# A nanobody against a DUF5615 protein, change by change

We start with a nanobody that sits across helices and strands of its target, a DUF5615 domain-containing protein from Streptosporangiales.

Here is the target: MNFLVDENLSPRVAELLTKAGHDAVHVRDLQATRAPDTTIMELAVADSRTIISADTDFGALLAHARATEPSVILVRELMELRPPDLVNVILANLEVLEQHLQTGAIAAFTTGGIRVRALPLR

And here is the starting binder: QVQLVQSGGGLVQAGGSLRLSCAASVRISGFSSVGWYRQAPGKQRELVADIILNVLIFYADSGKGRFTISRDNAKNTVYLQMNRLKPEDTAVYYCHAQRLIDGDEGAWGQGTQVTVSS

The predicted pose of the binder on its target:
Amino acid sequence: MNFLVDENLSPRVAELLTKAGHDAVHVRDLQATRAPDTTIMELAVADSRTIISADTDFGALLAHARATEPSVILVRELMELRPPDLVNVILANLEVLEQHLQTGAIAAFTTGGIRVRALPLR
Amino acid sequence: QVQLVQSGGGLVQAGGSLRLSCAASVRISGFSSVGWYRQAPGKQRELVADIILNVLIFYADSGKGRFTISRDNAKNTVYLQMNRLKPEDTAVYYCHAQRLIDGDEGAWGQGTQVTVSS
Repeated sequence: MNFLVDENLSPRVAELLTKAGHDAVHVRDLQATRAPDTTIMELAVADSRTIISADTDFGALLAHARATEPSVILVRELMELRPPDLVNVILANLEVLEQHLQTGAIAAFTTGGIRVRALPLR
Repeated sequence: QVQLVQSGGGLVQAGGSLRLSCAASVRISGFSSVGWYRQAPGKQRELVADIILNVLIFYADSGKGRFTISRDNAKNTVYLQMNRLKPEDTAVYYCHAQRLIDGDEGAWGQGTQVTVSS
């Protein structure tokens, strides 16, 4: 899958996803650190990437725009995990999520599961 | 609906071992958590071990170092290997599973008695 890792996560997350056979970049690699969330969304759409971020404000932005993309993986509740453990959690659950993310969704990881909302949001 | 069928309990001498099994009616990779609880007479049910988000493993202090949780995806089965059992491990053991995506309160197995004699 294609990923864009937001600046609130370590660049190591993108490196580890790449080692696992995915196409992942960090916003730092796109010279987009400190960019507003709307710019991050535009970059993700341009390259057909799913955003991985701890910033829960993406939901409000997607709802306001009634957007069908980009898909977003939210990991704020998992921020205590070191990058290898965070990536393992993501990879271990991609098979269940892949169809949702390909058709447009927000997937929010919690300590008790994954909440999935199809895009566009109401 | 998810059904969990347990096996493997029984009576064992202190210092012995048991392996508990919990077979699910659906794929276990579809659970956000699948694990083991126990309840001794007169006590509240307590977590023993849990597999969270298909990869994170938690052990309660009471069994840490003695108990090992594992799973076999091909058999849709979760195991609890309990070693160096003590009389205080005597309880009814329950497996529990909660769905990964938009999960509810989850499902419980029927329970299996583990009795550790000294």

Numbering runs sequentially along each chain, without an antibody scheme. In the binder's CDR2, Leu53, Val55 and Leu56 gather around the target's helical Val89, while Asn54 hydrogen-bonds to target Asn93. In CDR3, Leu100 and Asp102 pair backbones with the target strand at Ile114. CDR1 reaches the target's Gly112 loop through Ser32.

All structures and binding changes here are computed predictions, not laboratory measurements. We compare each variant with the best so far, the working design.

## 1. S32L/N54G

Binder Ser32 hydrogen-bonds to the backbone of target Gly112, and Asn54 to target Asn93. For this binder, S32L/N54G is predicted to hinder binding severely. No reliable pose emerges. Leucine may crowd the target loop, and glycine has no side chain to reach the helix.

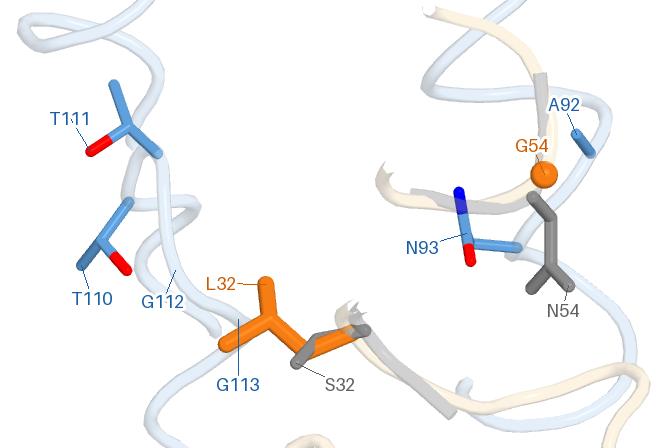
S32L/N54G is laid onto the earlier pose, with old side chains gray, new ones orange and target residues, including Asn93 and Gly112, blue. The close-ups each come from a single predicted structure, whose polar contacts are dashed; the text counts only contacts that most of the models share.

## 2. N54S/D102S

Binder Asn54 bonds to target Asn93, and Asp102 to the backbone of target Ile114 and Val116. Basically, N54S/D102S pushes predicted binding far downward. The binder's placement becomes uncertain. Serine is still polar, but perhaps too short at one or both sites.

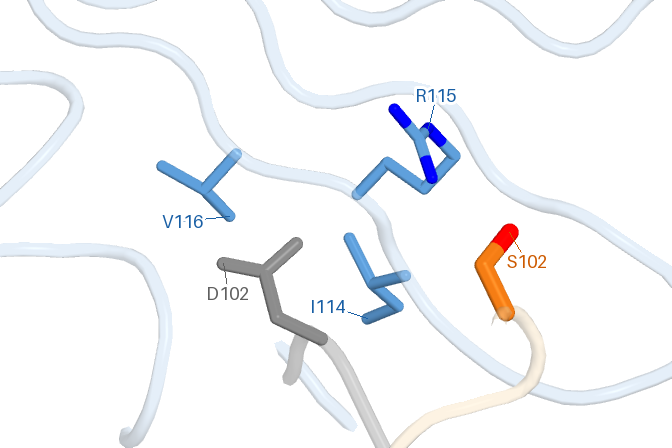
D102S is overlaid on the earlier pose beside target Ile114, Arg115 and Val116.

## 3. L53F/G103P

Binder Leu53 lies against target Leu78, Val89, Phe109 and Gly113, while Gly103 has no steady partner. When you put L53F/G103P into the binder, modelled affinity rises, and we carry both forward.

Phe53 keeps those contacts except Leu78, Pro103 meets target Gly112 and Gly113, and binder Leu56 gains target Leu81. The aromatic ring may fill the hydrophobic patch better, and proline may stiffen CDR3, but we cannot divide the credit.

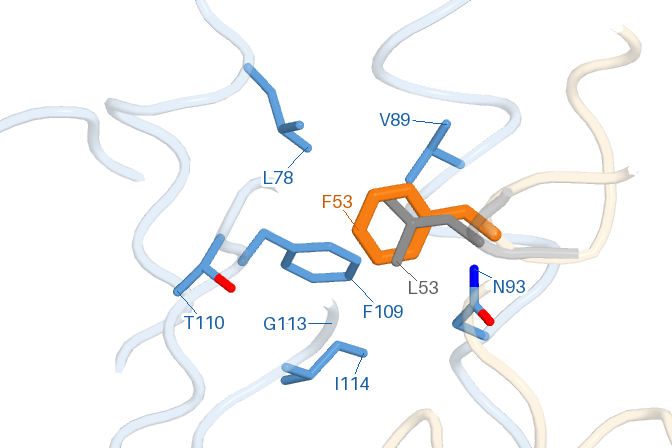
L53F is shown among target Leu78, Val89, Phe109 and Gly113.

## 4. F53S/I101L/D102V

Binder Phe53 covers the target's Val89–Phe109 patch, while Ile101 and Asp102 engage target Ile114 and Val116. Now, when it comes to F53S/I101L/D102V, predicted binding gets worse.

The pose shifts. Ser53 meets target Ile114, Leu101 reaches target His100, and Val102 pairs backbones with target Val116. These new contacts apparently fail to repay the loss of the hydrophobic patch and the original strand pairing.

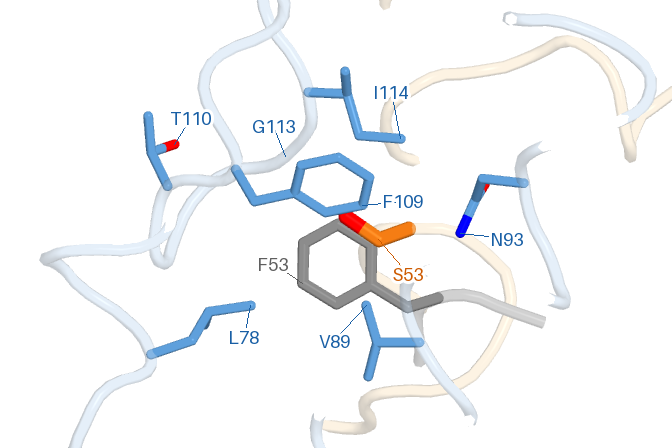
F53S appears with target Val89, Asn93, Phe109 and Ile114.

## 5. F53L/N54G/P103G

Binder Phe53 occupies the patch, Asn54 bonds to target Asn93, and Pro103 rests on target Gly112 and Gly113. Applied to this binder, F53L/N54G/P103G is predicted to be highly detrimental.

There is no dependable pose. Notice that this is simply the starting sequence plus N54G. The start does have a defined pose, which suggests that a side chain at 54 helps seat the binder.

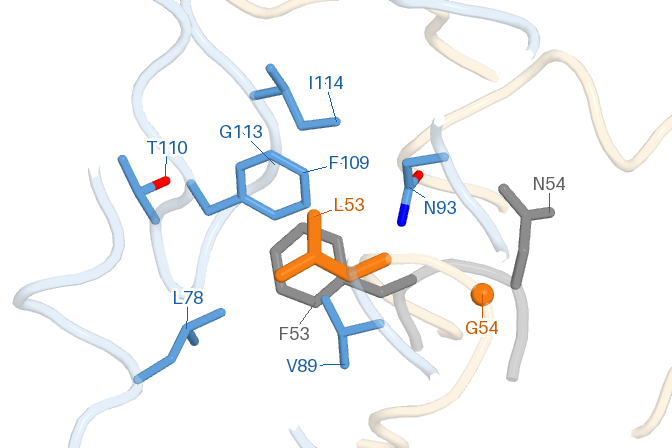
F53L/N54G is shown near target Val89, Asn93 and Phe109.

## 6. F53Q/Q98S

Binder Phe53 presses against target Val89, Phe109 and Gly113, whereas Gln98 only grazes target Gly112. For this binder, F53Q/Q98S greatly hinders computed binding. The docking is too uncertain to read, but polar glutamine probably suits the nonpolar patch poorly.

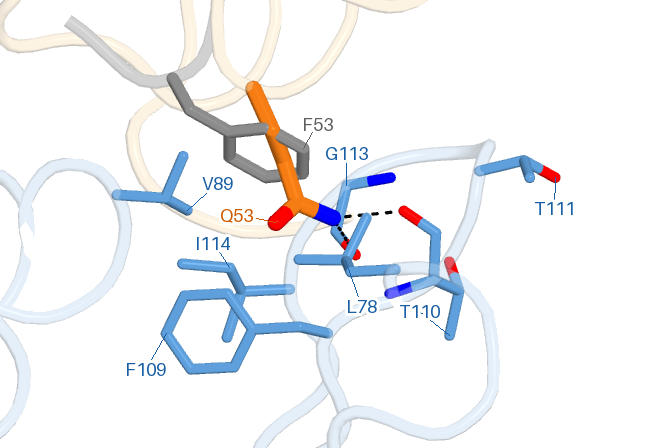
F53Q appears beside target Val89, Phe109 and Gly113.

## 7. L56I/D102S

Binder Leu56 touches target Leu81 and Val89, and Asp102 holds the target strand. Basically, L56I/D102S sends expected binding sharply downward.

Ile56 retains only Val89, and Ser102 merely brushes target Ile114, its hydrogen bonds gone. Both variants with D102S have fared badly, which hints at a loosened strand pairing, though neither tests it alone.

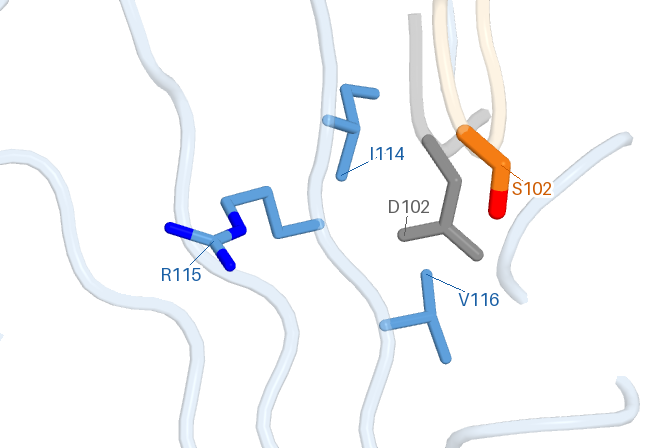
D102S is shown alongside target Ile114, Arg115 and Val116.

## 8. F53V/V55R/L100M

Binder Phe53 fills the patch, Val55 touches target Asn88, Val89 and Ala92, and Leu100 lies against target Asn93, Val96 and Ile114. When you put in F53V/V55R/L100M, predicted affinity falls steeply. We get no trustworthy placement. Valine may underfill the patch, while charged arginine and flexible methionine may fit the helix poorly.

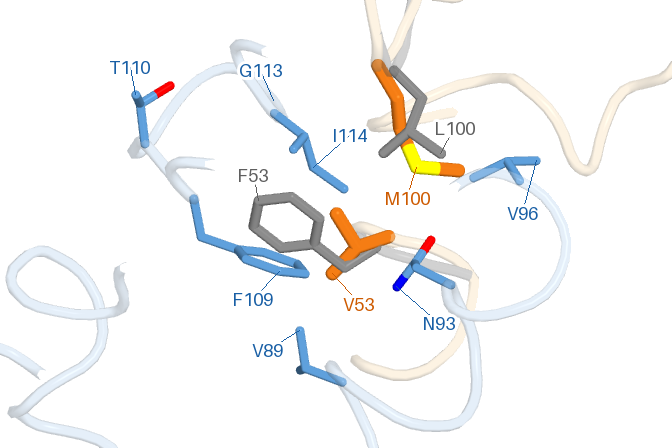
F53V/L100M is laid onto the earlier pose near target Val89, Val96, Phe109 and Ile114.

## 9. F53Y/V55S/D102W

Binder Phe53, Val55 and Asp102 engage the target's patch, helix and strand, respectively. When it comes to F53Y/V55S/D102W, modelled binding gets much worse. The pose is unresolved. A buried tyrosine hydroxyl, lost valine packing or tryptophan's bulk against the strand could each be responsible.

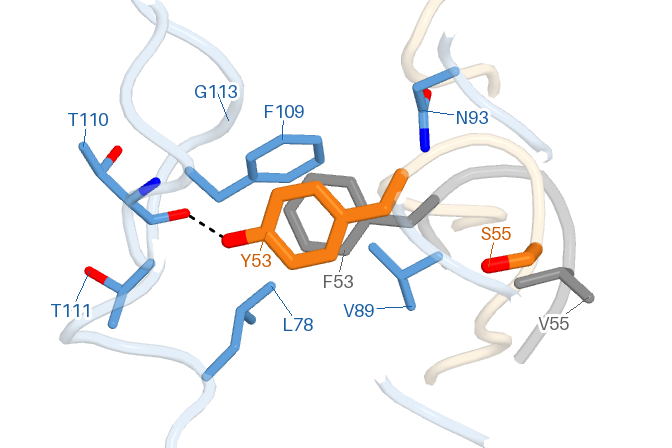
F53Y/V55S appears with target Val89, Asn93 and Phe109.

## 10. S32L/F53Y/Q98Y

Binder Ser32 bonds to target Gly112, Gln98 skims the same residue, and Phe53 sits in the patch. Applied here, S32L/F53Y/Q98Y is predicted to be strongly detrimental. No convincing pose results. All three side chains grow, so crowding around the target loop is plausible.

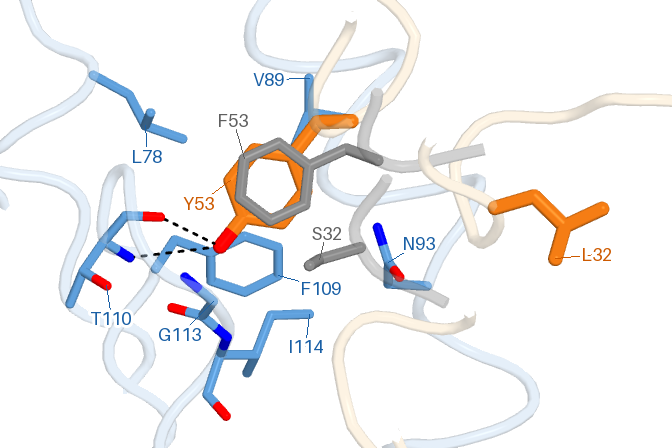
F53Y/S32L is shown near target Val89, Phe109 and Gly113.

## 11. I28L/S32G/V34I

In the binder's CDR1, Ile28 and Val34 have no steady target contact, while Ser32 bonds to target Gly112. For this binder, I28L/S32G/V34I is predicted to help binding, and all three join the working design.

Gly32 only grazes Gly112, which now rests against binder Phe53 instead of Pro103. Removing the serine side chain may let the target loop settle better, even without the hydrogen bond. Leu28 and Ile34 stay off the target, so any contribution from them is presumably indirect.

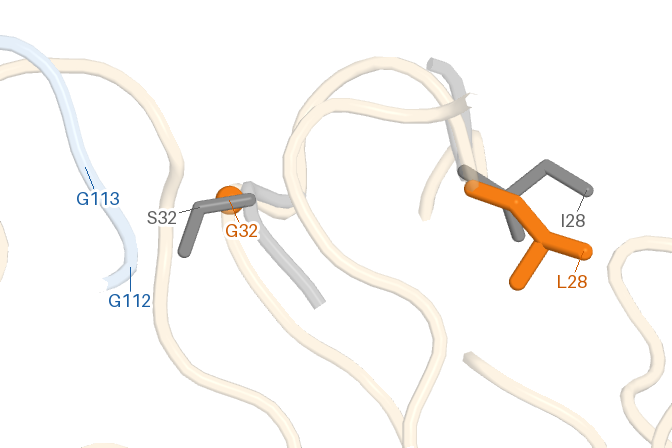
S32G/I28L appears with target Gly112 and Gly113.

## 12. G32I/F53L/L100S

Binder Gly32 skims target Gly112, Phe53 spans the patch and that loop, and Leu100 bridges the target's helix and strand. Basically, G32I/F53L/L100S pushes computed binding a long way down. With no reliable pose, we can only suspect crowding at 32 and lost hydrophobic bulk at 53 and 100.

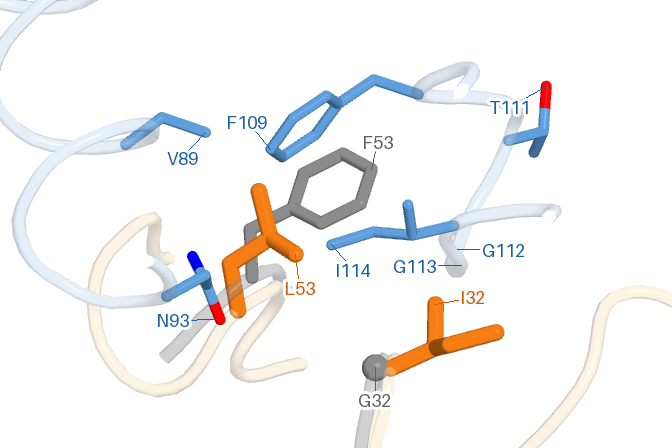
F53L/G32I is overlaid on the earlier pose near target Val89, Phe109 and Gly112.

## 13. F31L/I52S/N54Q

Binder Phe31 has no lasting contact, Ile52 brushes target Gly112, and Asn54 bonds to target Asn93. When you put F31L/I52S/N54Q into the binder, predicted affinity rises, so we keep all three.

Gln54 bonds to the backbone of target Ala92 instead, and its extra methylene may give it a more comfortable reach. Leu31 and Ser52 make no steady contact, but could contribute by reshaping the binder's loops.

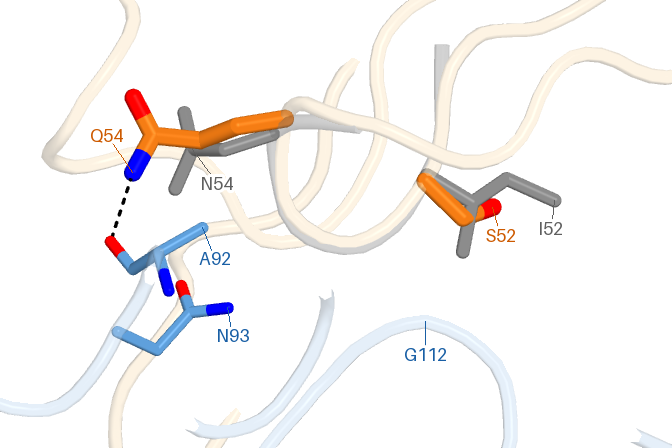
N54Q/I52S is shown with target Ala92, Asn93 and Gly112.

## 14. G32R/D102N

Binder Gly32 lightly touches target Gly112 and Gly113, and Asp102 bonds to target Ile114 and Val116. Now, with G32R/D102N, expected binding gets far worse.

Yet Asn102 keeps the strand bonds, and Arg32 lies on the loop and bonds to the backbone of target Thr111. Elsewhere, binder Phe53 loses target Gly112 and Leu56 loses target Leu81. Arginine may be nudging CDR2 away, or aspartate's charge may matter near target Arg115; the contacts cannot settle it.

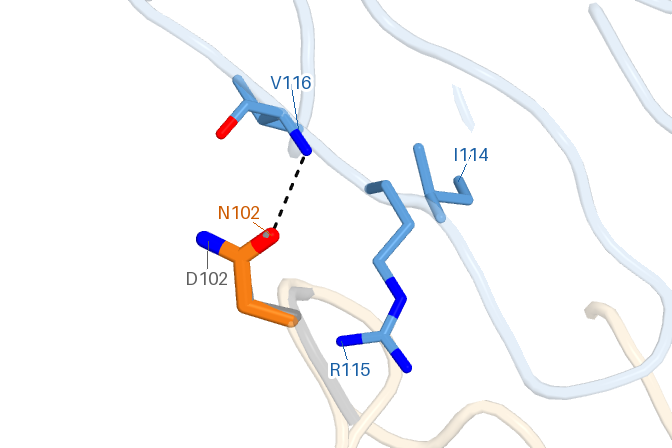
D102N appears beside target Ile114, Arg115 and Val116.

## 15. G32S/F53L/P103G

Binder Gly32 borders the target loop, Phe53 covers the patch, and Pro103 now contacts target Gly113 and Arg115. Applied to this binder, G32S/F53L/P103G, which restores three starting residues, is predicted to be detrimental.

Ser32 regains its bond to target Gly112, Leu53 trades that glycine for target Leu78, and Gly103 loses touch with the target. The recovered bond apparently cannot offset what is given up.

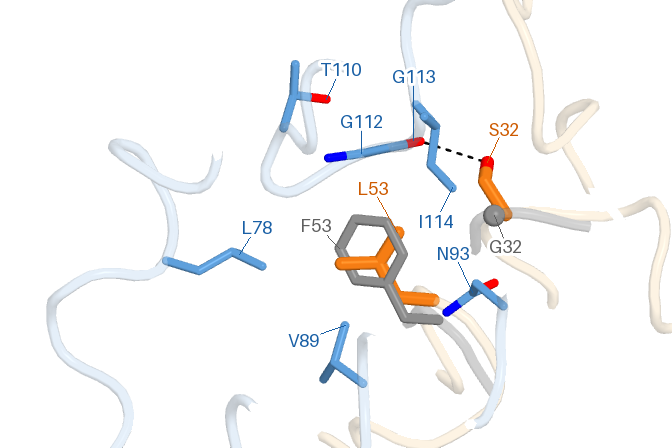
F53L/G32S is shown near target Leu78, Val89 and Gly112.

## 16. F53L/L56R/L100I

Binder Phe53 holds the patch, Leu56 touches target Leu81 and Val89, and Leu100 meets target Asn93, Val96 and Ile114. For this binder, F53L/L56R/L100I badly hinders modelled binding.

Leu53 stays in the patch and Ile100 keeps the same partners. Arg56 forms a salt bridge with target Glu80 but leaves Leu81, and binder Gln54 loses its bond to target Ala92. A salt bridge competing with water may be poor compensation.

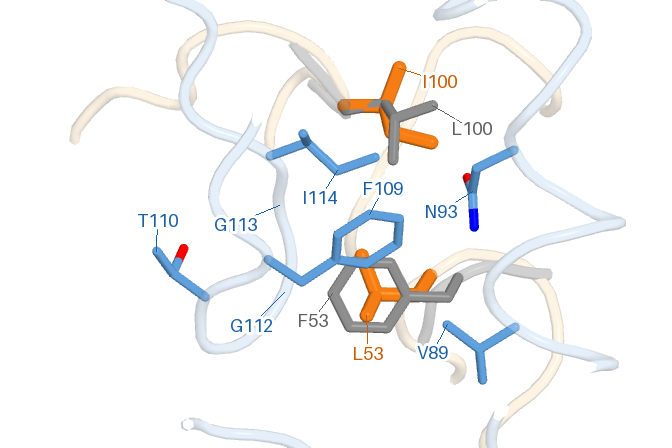
F53L/L100I appears with target Val89, Asn93, Phe109 and Ile114.

## 17. G32E/S33R/I101L

Binder Gly32 and Ser33 just reach the target loop, while Ile101 rests on target Val96, Ile114 and Val116. Basically, G32E/S33R/I101L drives predicted binding steeply downward. No clear pose remains. Long, charged side chains may not fit beside the loop, and leucine's different branching may also cost something.

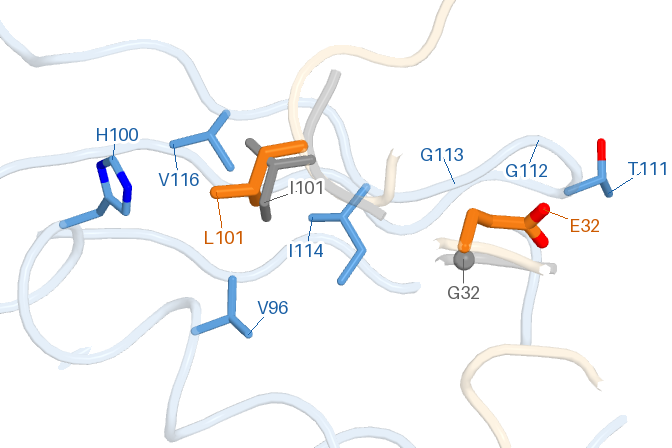
I101L/G32E is shown near target Val96, Gly112 and Val116.

## 18. S29T/F53S

Binder Ser29 grazes target Val96, and Phe53 contacts target Val89, Phe109, Gly112 and Gly113. When you put in S29T/F53S, computed affinity falls sharply.

Thr29 keeps the same light touch. Ser53 retains its backbone bond to target Asn93 but none of the ring's packing, and binder Gln54 lets go of target Ala92. The emptied patch is the likeliest cause.

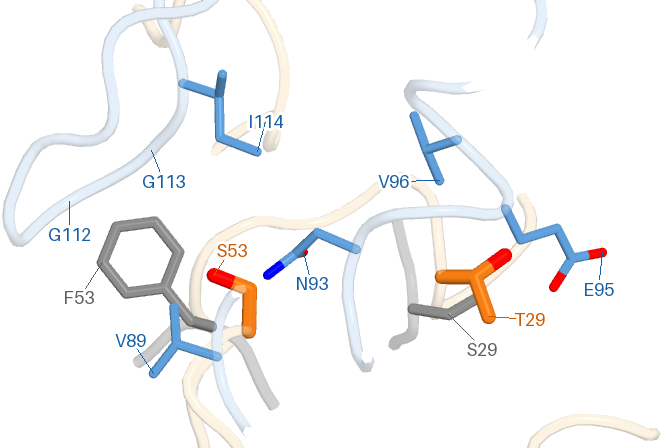
F53S/S29T appears with target Val89, Asn93 and Val96.

## 19. F53L/Q54G/Q98D

Binder Phe53 sits in the patch, Gln54 bonds to target Ala92, and Gln98 skims target Thr111 and Gly112. When it comes to F53L/Q54G/Q98D, predicted binding gets much worse. As in every variant with Gly54, the placement is uncertain, perhaps because CDR2 becomes floppier and loses a tether to the helix.

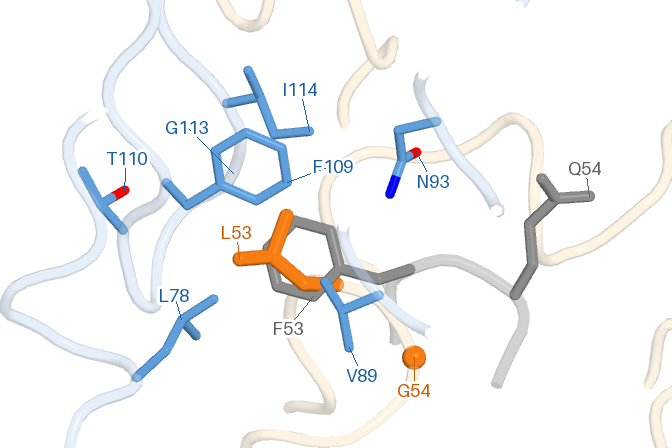
F53L/Q54G is shown beside target Val89, Asn93 and Phe109.

## What this target wants

The best design is variant 13, predicted to bind far better than the start, with a confidently modelled interface. It carries I28L/F31L/S32G/V34I/I52S/L53F/N54Q/G103P.

Here is its sequence: QVQLVQSGGGLVQAGGSLRLSCAASVRLSGLGSIGWYRQAPGKQRELVADISFQVLIFYADSGKGRFTISRDNAKNTVYLQMNRLKPEDTAVYYCHAQRLIDPDEGAWGQGTQVTVSS

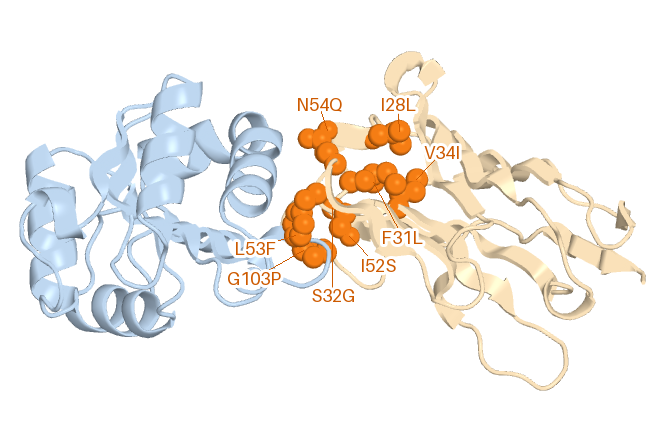
The final complex shows the target in pale blue and the binder in pale orange, with side chains that differ from the start as orange spheres.

The changes come in groups, so preferences at single positions are inferences. In the binder's CDR2, the predictions favor phenylalanine at 53 against target Val89 and Phe109, with aliphatic side chains at 55 and 56. At 54 they favor an amide that reaches the helix, glutamine in the best design.

In CDR3, they favor hydrophobic Leu100 and Ile101 against target Val96 and Ile114, Asp102 hydrogen-bonded along the target strand, and Pro103 beside target Arg115. In CDR1, position 32 does best kept tiny next to the target's Gly112 loop.

They disfavor variants with bulk at 32, small or polar residues at 53, glycine at 54, arginine at 55 or 56, or a replacement for Asp102. A new hydrogen bond or salt bridge is not expected to pay when it comes at the cost of the surrounding packing.